# Antibody interface substitutions against a Chloroflexota nucleotidyltransferase

The site on this nucleotidyltransferase from Chloroflexota posed a problem of mixed chemistry: acidic and basic side chains crowded a mostly helical surface, with only a few nonpolar residues among them. An antibody Fv had to cover that surface while paying for the water it displaced from charged groups. All structures and binding effects described here were computed, and none was measured.

Target sequence: MERVRERLDEALKALATLDKLVGLPKPTDIERDAAIQRFEYTFEMTWKAAQAYITDQGLLEASSPKNVIRASFKAGLFDEETAEKFMRLVNDRNSTVHTYKEEFAIQLYTRLAGHAALLRLWLVEIQMRIE

Starting Fv: VH: QVQLQESGPGLVAPSQSLSITCTVSGFSLTSYSVNWVRQPPGKGLEWLGMIRYNGSTTYNSALKSRLSISKDNSKSQVFLKMNSLHTDDTARYYCARFDFDGMAYWGQGTTVTVSS VL: DIVLTQSPASLSASVGETVTITCRASGNIGLELAWYQQKQGKSPQLLVYYGNKLADGVPSRFSGSGSGTQYSLKINSLQPDDFGSYYCQHSEPPYTFGGGTKLEIK

Folding the sequences together gives this model.
Amino acid sequence: MERVRERLDEALKALATLDKLVGLPKPTDIERDAAIQRFEYTFEMTWKAAQAYITDQGLLEASSPKNVIRASFKAGLFDEETAEKFMRLVNDRNSTVHTYKEEFAIQLYTRLAGHAALLRLWLVEIQMRIE
Amino acid sequence: QVQLQESGPGLVAPSQSLSITCTVSGFSLTSYSVNWVRQPPGKGLEWLGMIRYNGSTTYNSALKSRLSISKDNSKSQVFLKMNSLHTDDTARYYCARFDFDGMAYWGQGTTVTVSS
Amino acid sequence: DIVLTQSPASLSASVGETVTITCRASGNIGLELAWYQQKQGKSPQLLVYYGNKLADGVPSRFSGSGSGTQYSLKINSLQPDDFGSYYCQHSEPPYTFGGGTKLEIK
Repeated sequence: MERVRERLDEALKALATLDKLVGLPKPTDIERDAAIQRFEYTFEMTWKAAQAYITDQGLLEASSPKNVIRASFKAGLFDEETAEKFMRLVNDRNSTVHTYKEEFAIQLYTRLAGHAALLRLWLVEIQMRIE
Repeated sequence: QVQLQESGPGLVAPSQSLSITCTVSGFSLTSYSVNWVRQPPGKGLEWLGMIRYNGSTTYNSALKSRLSISKDNSKSQVFLKMNSLHTDDTARYYCARFDFDGMAYWGQGTTVTVSS
Repeated sequence: DIVLTQSPASLSASVGETVTITCRASGNIGLELAWYQQKQGKSPQLLVYYGNKLADGVPSRFSGSGSGTQYSLKINSLQPDDFGSYYCQHSEPPYTFGGGTKLEIK
């Protein structure tokens, strides 16, 4: 539980930095690249916090982001529609590691505000469960 | 072992109503949506509509006035009703479930023939 | 509802050839496009999701590409088992399908 609280705090701080850069009407290349980098970091912190929560609850251990999302869904943290949106978020994150072109980055940026909202939903739901 | 199985009337007269049942197993209707898709003989796939975990529905706009989707969560059954049948409604009818990334689970389908 | 225009409607090719099937959306669908294979007498099977991600167990000779309104399915080194029909689908409700492409092996 203490480990979960520490990971949540780190993830919420990372999310706050991402929130400053999403939803800009005409982002510069620097702002867009920074937002994508903050998304990558925030995503990492968020799914690791969720993994720690799943482990602390004695649920089946999940060692990948998609399996942590499946475990979170089965634990009732969010509904089917939200789980589908999280899978799209992971698919976008995976594309930043293996296939990264400016055209993709421009299109990804338009989705980051929605992704940030999903990450907040996940973190807030865990926080409510441990309070 | 997610499974979906359709059961329908086979032959129905024009102007009557069609009722098809999708029986599911391996998952709960309180957690997952179910979709209906049809395929006329020799033609393509047409999405008809869906019922979500919470009972809300969305329909193909072209068919919405004739369609009704409902479910019984305790019996693990989803129901498709189509009114005012035409011979053009002759098709194989499928129920299918989304697996977050795509429609990964399909029934075998049931053929409905609309004929005098 | 998004309209998906799929082309060609039919295609004949020999074993070992490479073919490309296209799908054009009536509006930007943001990678929310899936591809399905339907073999004769069978239910459809998911091949590709989110524009370019392969479903589990799908051979790497299948690939999806595209963005915005333009998407393609490429099949390298056609096998006899690849004949059948192929459909694109908008992966958000309403889940509209393309008109289909029938692939016949010479």

Residues were numbered sequentially along each chain, without an antibody numbering scheme. Binder residues are labelled heavy or light. Each candidate carried one substitution and was compared with the parent, the best design up to that point.

## Heavy F to Y at position 100

Heavy F100, in CDR-H3, packed against target F73, E80, A83, E84 and M87. Changing it to Y was predicted to weaken binding greatly, and the starting design remained the parent.

The candidate had no reliable pose. Y differs from F only by a hydroxyl, so the likely cost was crowding or burying that polar group against a partly nonpolar patch.

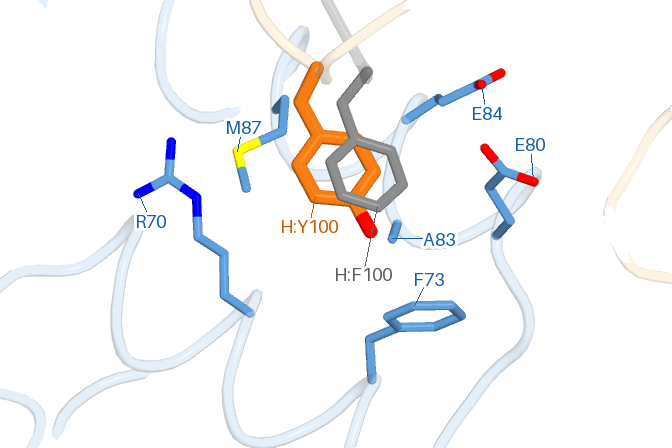
Heavy F to Y at position 100 with target R70, F73, E80, A83, E84 and M87; in the close-ups, the old side chain is gray, the new one orange and the target residues blue. In every panel, a dashed line is a polar contact in that particular model; only those that persist from model to model count as bonds in the text.

## Light E to Y at position 92

Light E92, in CDR-L3, only grazed target R88. With Y in its place, the modelled interface deteriorated sharply, and the substitution was dropped.

No dependable placement emerged. The loss of a negative charge near target R88 or the bulk of the ring may have mattered, but so faint an original contact did not explain the size of the effect.

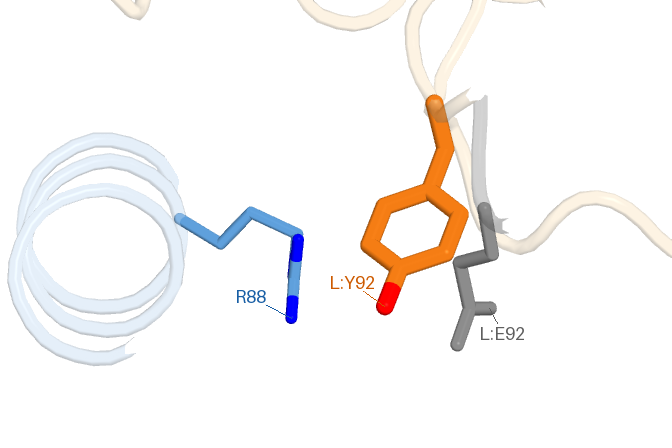
Light E to Y at position 92, beside target R88.

## Light Y to W at position 50

Light Y50, in CDR-L2, lay against target R88, N91 and D92 and hydrogen-bonded to D92. Its replacement by W was strongly disfavored by the calculation, leaving the parent unchanged.

The binding geometry became uncertain. W remained aromatic but was larger and lacked the hydroxyl, so it probably could not reproduce the same combination of packing and hydrogen bonding.

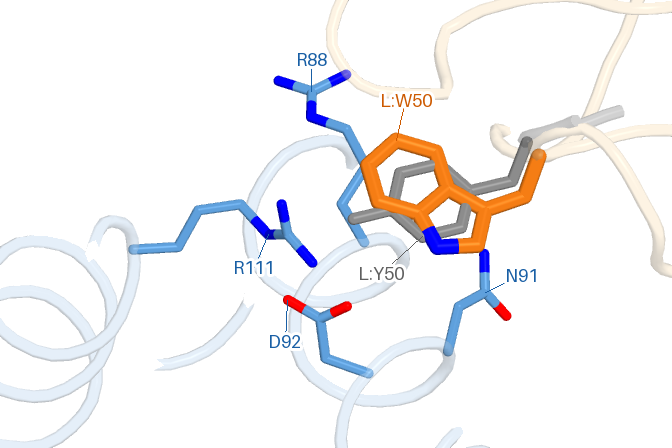
Light Y to W at position 50, with target R88, N91, D92 and R111.

## Heavy Y to W at position 53

Heavy Y53, in CDR-H2, packed against and hydrogen-bonded to D79, a loop residue of the target. Substituting W produced a large predicted loss and was not carried forward.

The complex could not be modelled with confidence. A plausible reading was that the broader ring system fitted poorly beside this acidic loop residue.

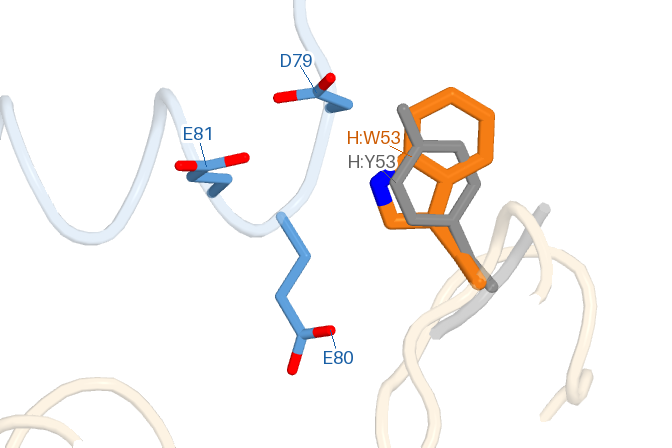
Heavy Y to W at position 53, with target D79, E80 and E81.

## Heavy D to L at position 101

Heavy D101, in CDR-H3, formed a salt bridge with target K66. L at this position was predicted to destabilize the complex severely, so D was retained.

The candidate yielded no trustworthy pose. L is branched like D but uncharged, and it would presumably have left target K66 facing a hydrocarbon instead of a countercharge.

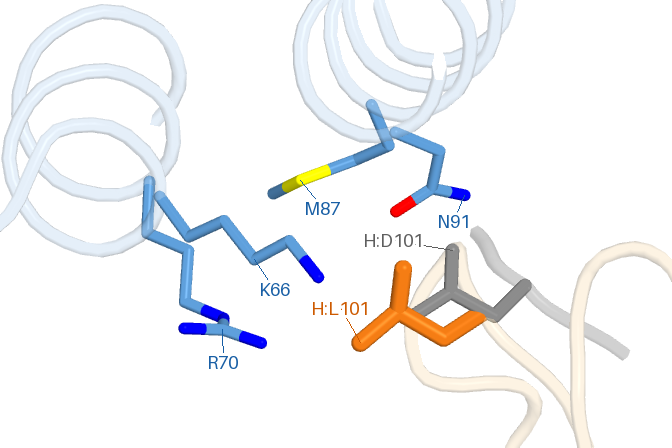
Heavy D to L at position 101, with target K66, R70, M87 and N91.

## Light E to L at position 32

Light E32, in CDR-L1, packed against target R88 and formed a salt bridge with it. On substitution with L, the modelled interface improved greatly, and this candidate became the parent.

Light L32 still packed against target R88, while light E92 now supplied a salt bridge to that residue. The long side chain of R offers surface for nonpolar contact as well as a charge. L may have used that surface without the cost of stripping water from a carboxylate, leaving a nearby acid to pair with the charge.

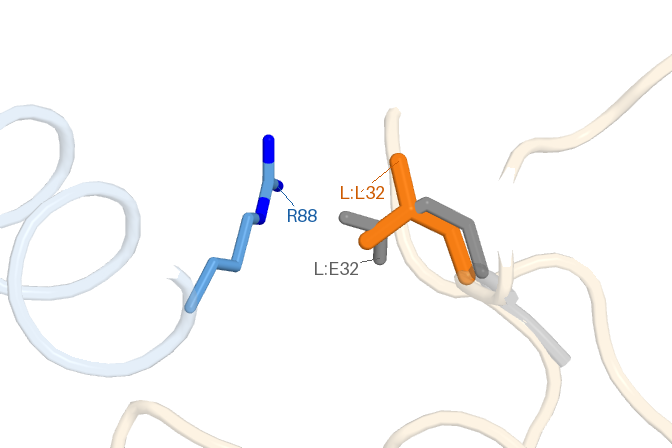
Light E to L at position 32, beside target R88.

## Heavy Y to I at position 53

In the new parent, heavy Y53 still packed against target D79 and hydrogen-bonded to it. The calculation strongly disfavored a change to I, which was discarded.

No clear binding mode was found. Because the larger W had also fared poorly, excess bulk could not be the whole explanation at this position. The flat shape and polar tip of Y seemed better suited to the site.

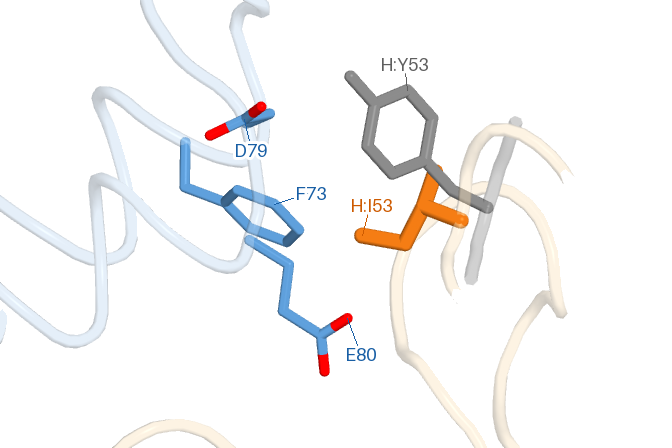
Heavy Y to I at position 53, with the variant laid onto the earlier design's pose and target F73, D79 and E80 drawn.

## Heavy Y to D at position 32

Heavy Y32, in CDR-H1, rested against target F73 and E80 in the parent. Introducing D led to a large predicted loss, and the parent was kept.

The resulting pose was too uncertain to interpret. D probably offered too little nonpolar surface to target F73, and it would have placed a negative charge near target E80.

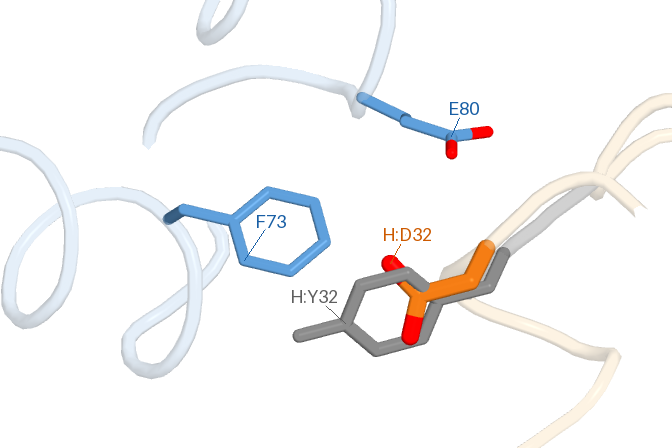
Heavy Y to D at position 32, with the variant superposed on the earlier design's pose beside target F73 and E80.

## Heavy Y to L at position 53

This candidate placed L where heavy Y53 packed against and hydrogen-bonded to target D79. The substitution was predicted to weaken binding substantially and was not retained.

Again there was no reliable pose. W, I and L all lacked the phenol group of Y, which suggested that general hydrophobicity was not enough here. These candidates did not separate the contribution of the ring from that of the hydroxyl.

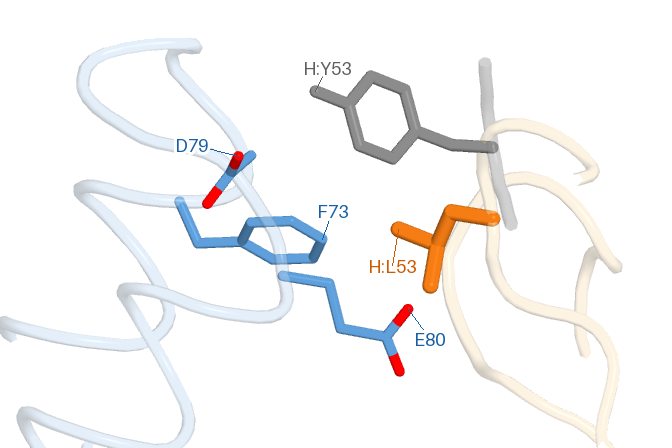
Heavy Y to L at position 53, with target F73, D79 and E80.

## Heavy S to K at position 33

Heavy S33, in CDR-H1, made two hydrogen bonds to target E80, one of them involving backbone. Replacing it with K was predicted to stabilize the complex, and the candidate became the parent, carrying both heavy K33 and light L32.

Heavy K33 kept the backbone hydrogen bond, packed against target E80 and formed salt bridges with target E81 and E84. Its length and positive charge probably let it engage an acidic cluster that S could not span. Elsewhere, heavy F100 gained contact with target R70. The hydrogen bond from heavy Y53 to target D79 and the salt bridge from light E92 to target R88 both disappeared, so neither was indispensable in the model.

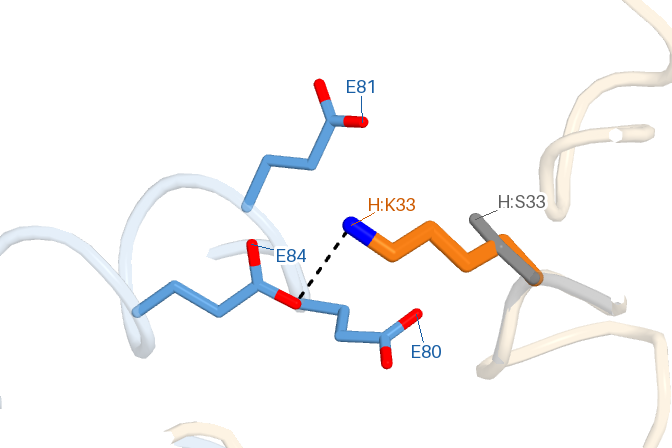
Heavy S to K at position 33, with target E80, E81 and E84.

## Heavy Y to L at position 32

Heavy Y32 still contacted target F73 and E80 when it was exchanged for L. The modelled interface was about as favorable as before, and the parent stayed in place with Y.

Heavy L32 packed against the same two target residues, and heavy Y53 regained its hydrogen bond to target D79. Together with the result for D, obtained in an earlier parent, this suggested that the position needed nonpolar bulk but not necessarily a ring.

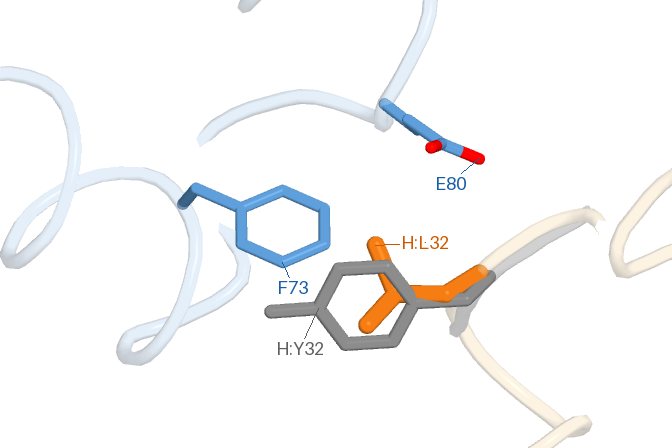
Heavy Y to L at position 32, with target F73 and E80.

## Heavy K to L at position 33

Heavy K33 packed against target E80, made a backbone hydrogen bond to it and formed salt bridges with target E81 and E84. When it was changed to L, the modelled interface deteriorated markedly, so K was kept.

The candidate could not be placed with confidence. Both S and K had offered a polar group to the acidic cluster, whereas L would likely have shielded those carboxylates from water without giving them a partner.

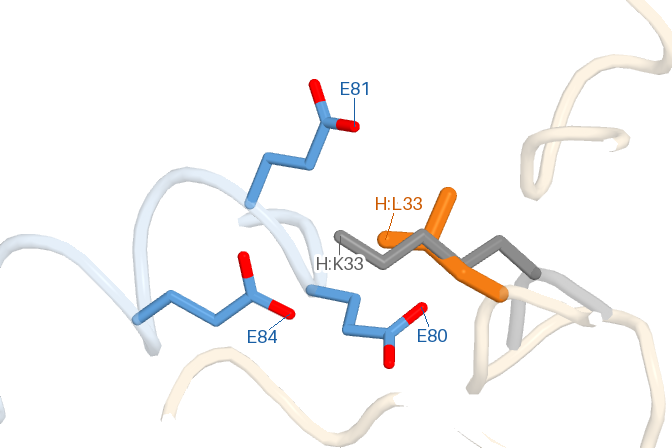
Heavy K to L at position 33, with the variant laid onto the earlier design's pose among target E80, E81 and E84.

## Light Y to Q at position 50

Light Y50 had retained its packing against target R88, N91 and D92 and its hydrogen bond to D92. Q in its place was predicted to destabilize the complex greatly and was rejected.

No convincing pose was obtained. Q could form hydrogen bonds but had no ring, while W had offered a ring system of a different shape. The two results suggested that this site favored the particular pairing of ring and hydroxyl in Y.

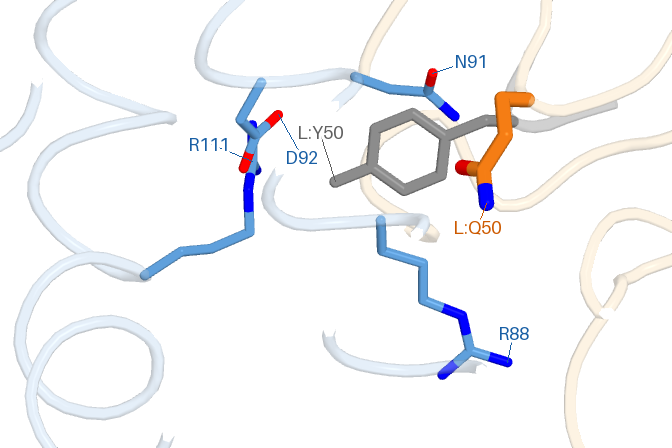
Light Y to Q at position 50, with target R88, N91, D92 and R111.

## Heavy R to A at position 52

Heavy R52, in CDR-H2, formed a salt bridge with target E81 in the parent. Shortening it to A brought a large predicted loss, and the parent was retained.

Heavy A52 made only marginal contact with target E80, and the surrounding interface shifted. Heavy Y32 lost its packing against target F73 and E80, while heavy Y53 moved from target D79 to E80. Heavy F98 gained contact with target E84, and light E92 recovered its salt bridge with target R88. These additions apparently did not compensate, suggesting that R both balanced the acidic cluster and helped position the neighboring loops.

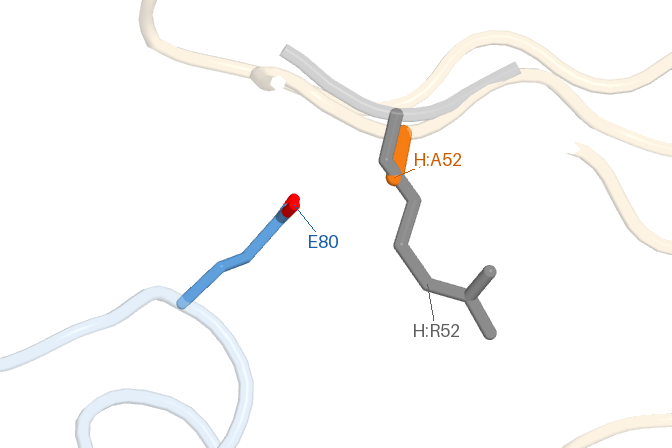
Heavy R to A at position 52, with the old binder laid onto the new pose and target E80 drawn.

## The resulting design

The best design combined light E to L at position 32 with heavy S to K at position 33. Its interface was modelled with confidence, and it was predicted to bind far better than the starting Fv.

Final Fv: VH: QVQLQESGPGLVAPSQSLSITCTVSGFSLTSYKVNWVRQPPGKGLEWLGMIRYNGSTTYNSALKSRLSISKDNSKSQVFLKMNSLHTDDTARYYCARFDFDGMAYWGQGTTVTVSS VL: DIVLTQSPASLSASVGETVTITCRASGNIGLLLAWYQQKQGKSPQLLVYYGNKLADGVPSRFSGSGSGTQYSLKINSLQPDDFGSYYCQHSEPPYTFGGGTKLEIK

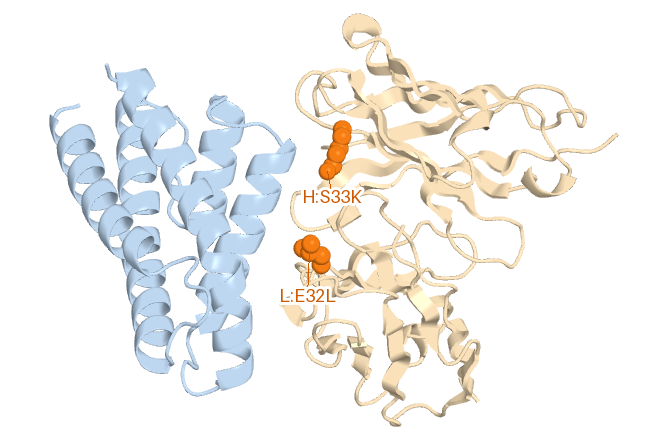
The whole final complex, with the target in pale blue, the binder in pale orange and the side chains that differ from the start as orange spheres.

## What the predictions favored at this site

The predictions favored positive charge against the target's acidic cluster, with heavy K33 reaching target E81 and E84 and heavy R52 pairing with target E81. Beside them, heavy F100 covered the patch around target F73, A83 and M87, and heavy position 32 accepted either Y or L against target F73. Y was preferred at heavy position 53, next to target D79.

Across the rest of the site, the calculations favored an acid at heavy position 101 opposite target K66, nonpolar L at light position 32 against target R88, and Y at light position 50 over target R88, N91 and D92. Light Y49 and K53 hydrogen-bonded to target K66 and S95, respectively, but were never varied.

The changes to avoid, according to the predictions, were a hydroxyl on heavy F100, an acid at heavy position 32, Y at light position 92, and replacement of heavy Y53 or light Y50 by the alternatives tried. Nonpolar substitutions for heavy K33, R52 and D101 were also disfavored. Giving up a salt bridge was favored only at light position 32, where the new side chain preserved the packing against target R88.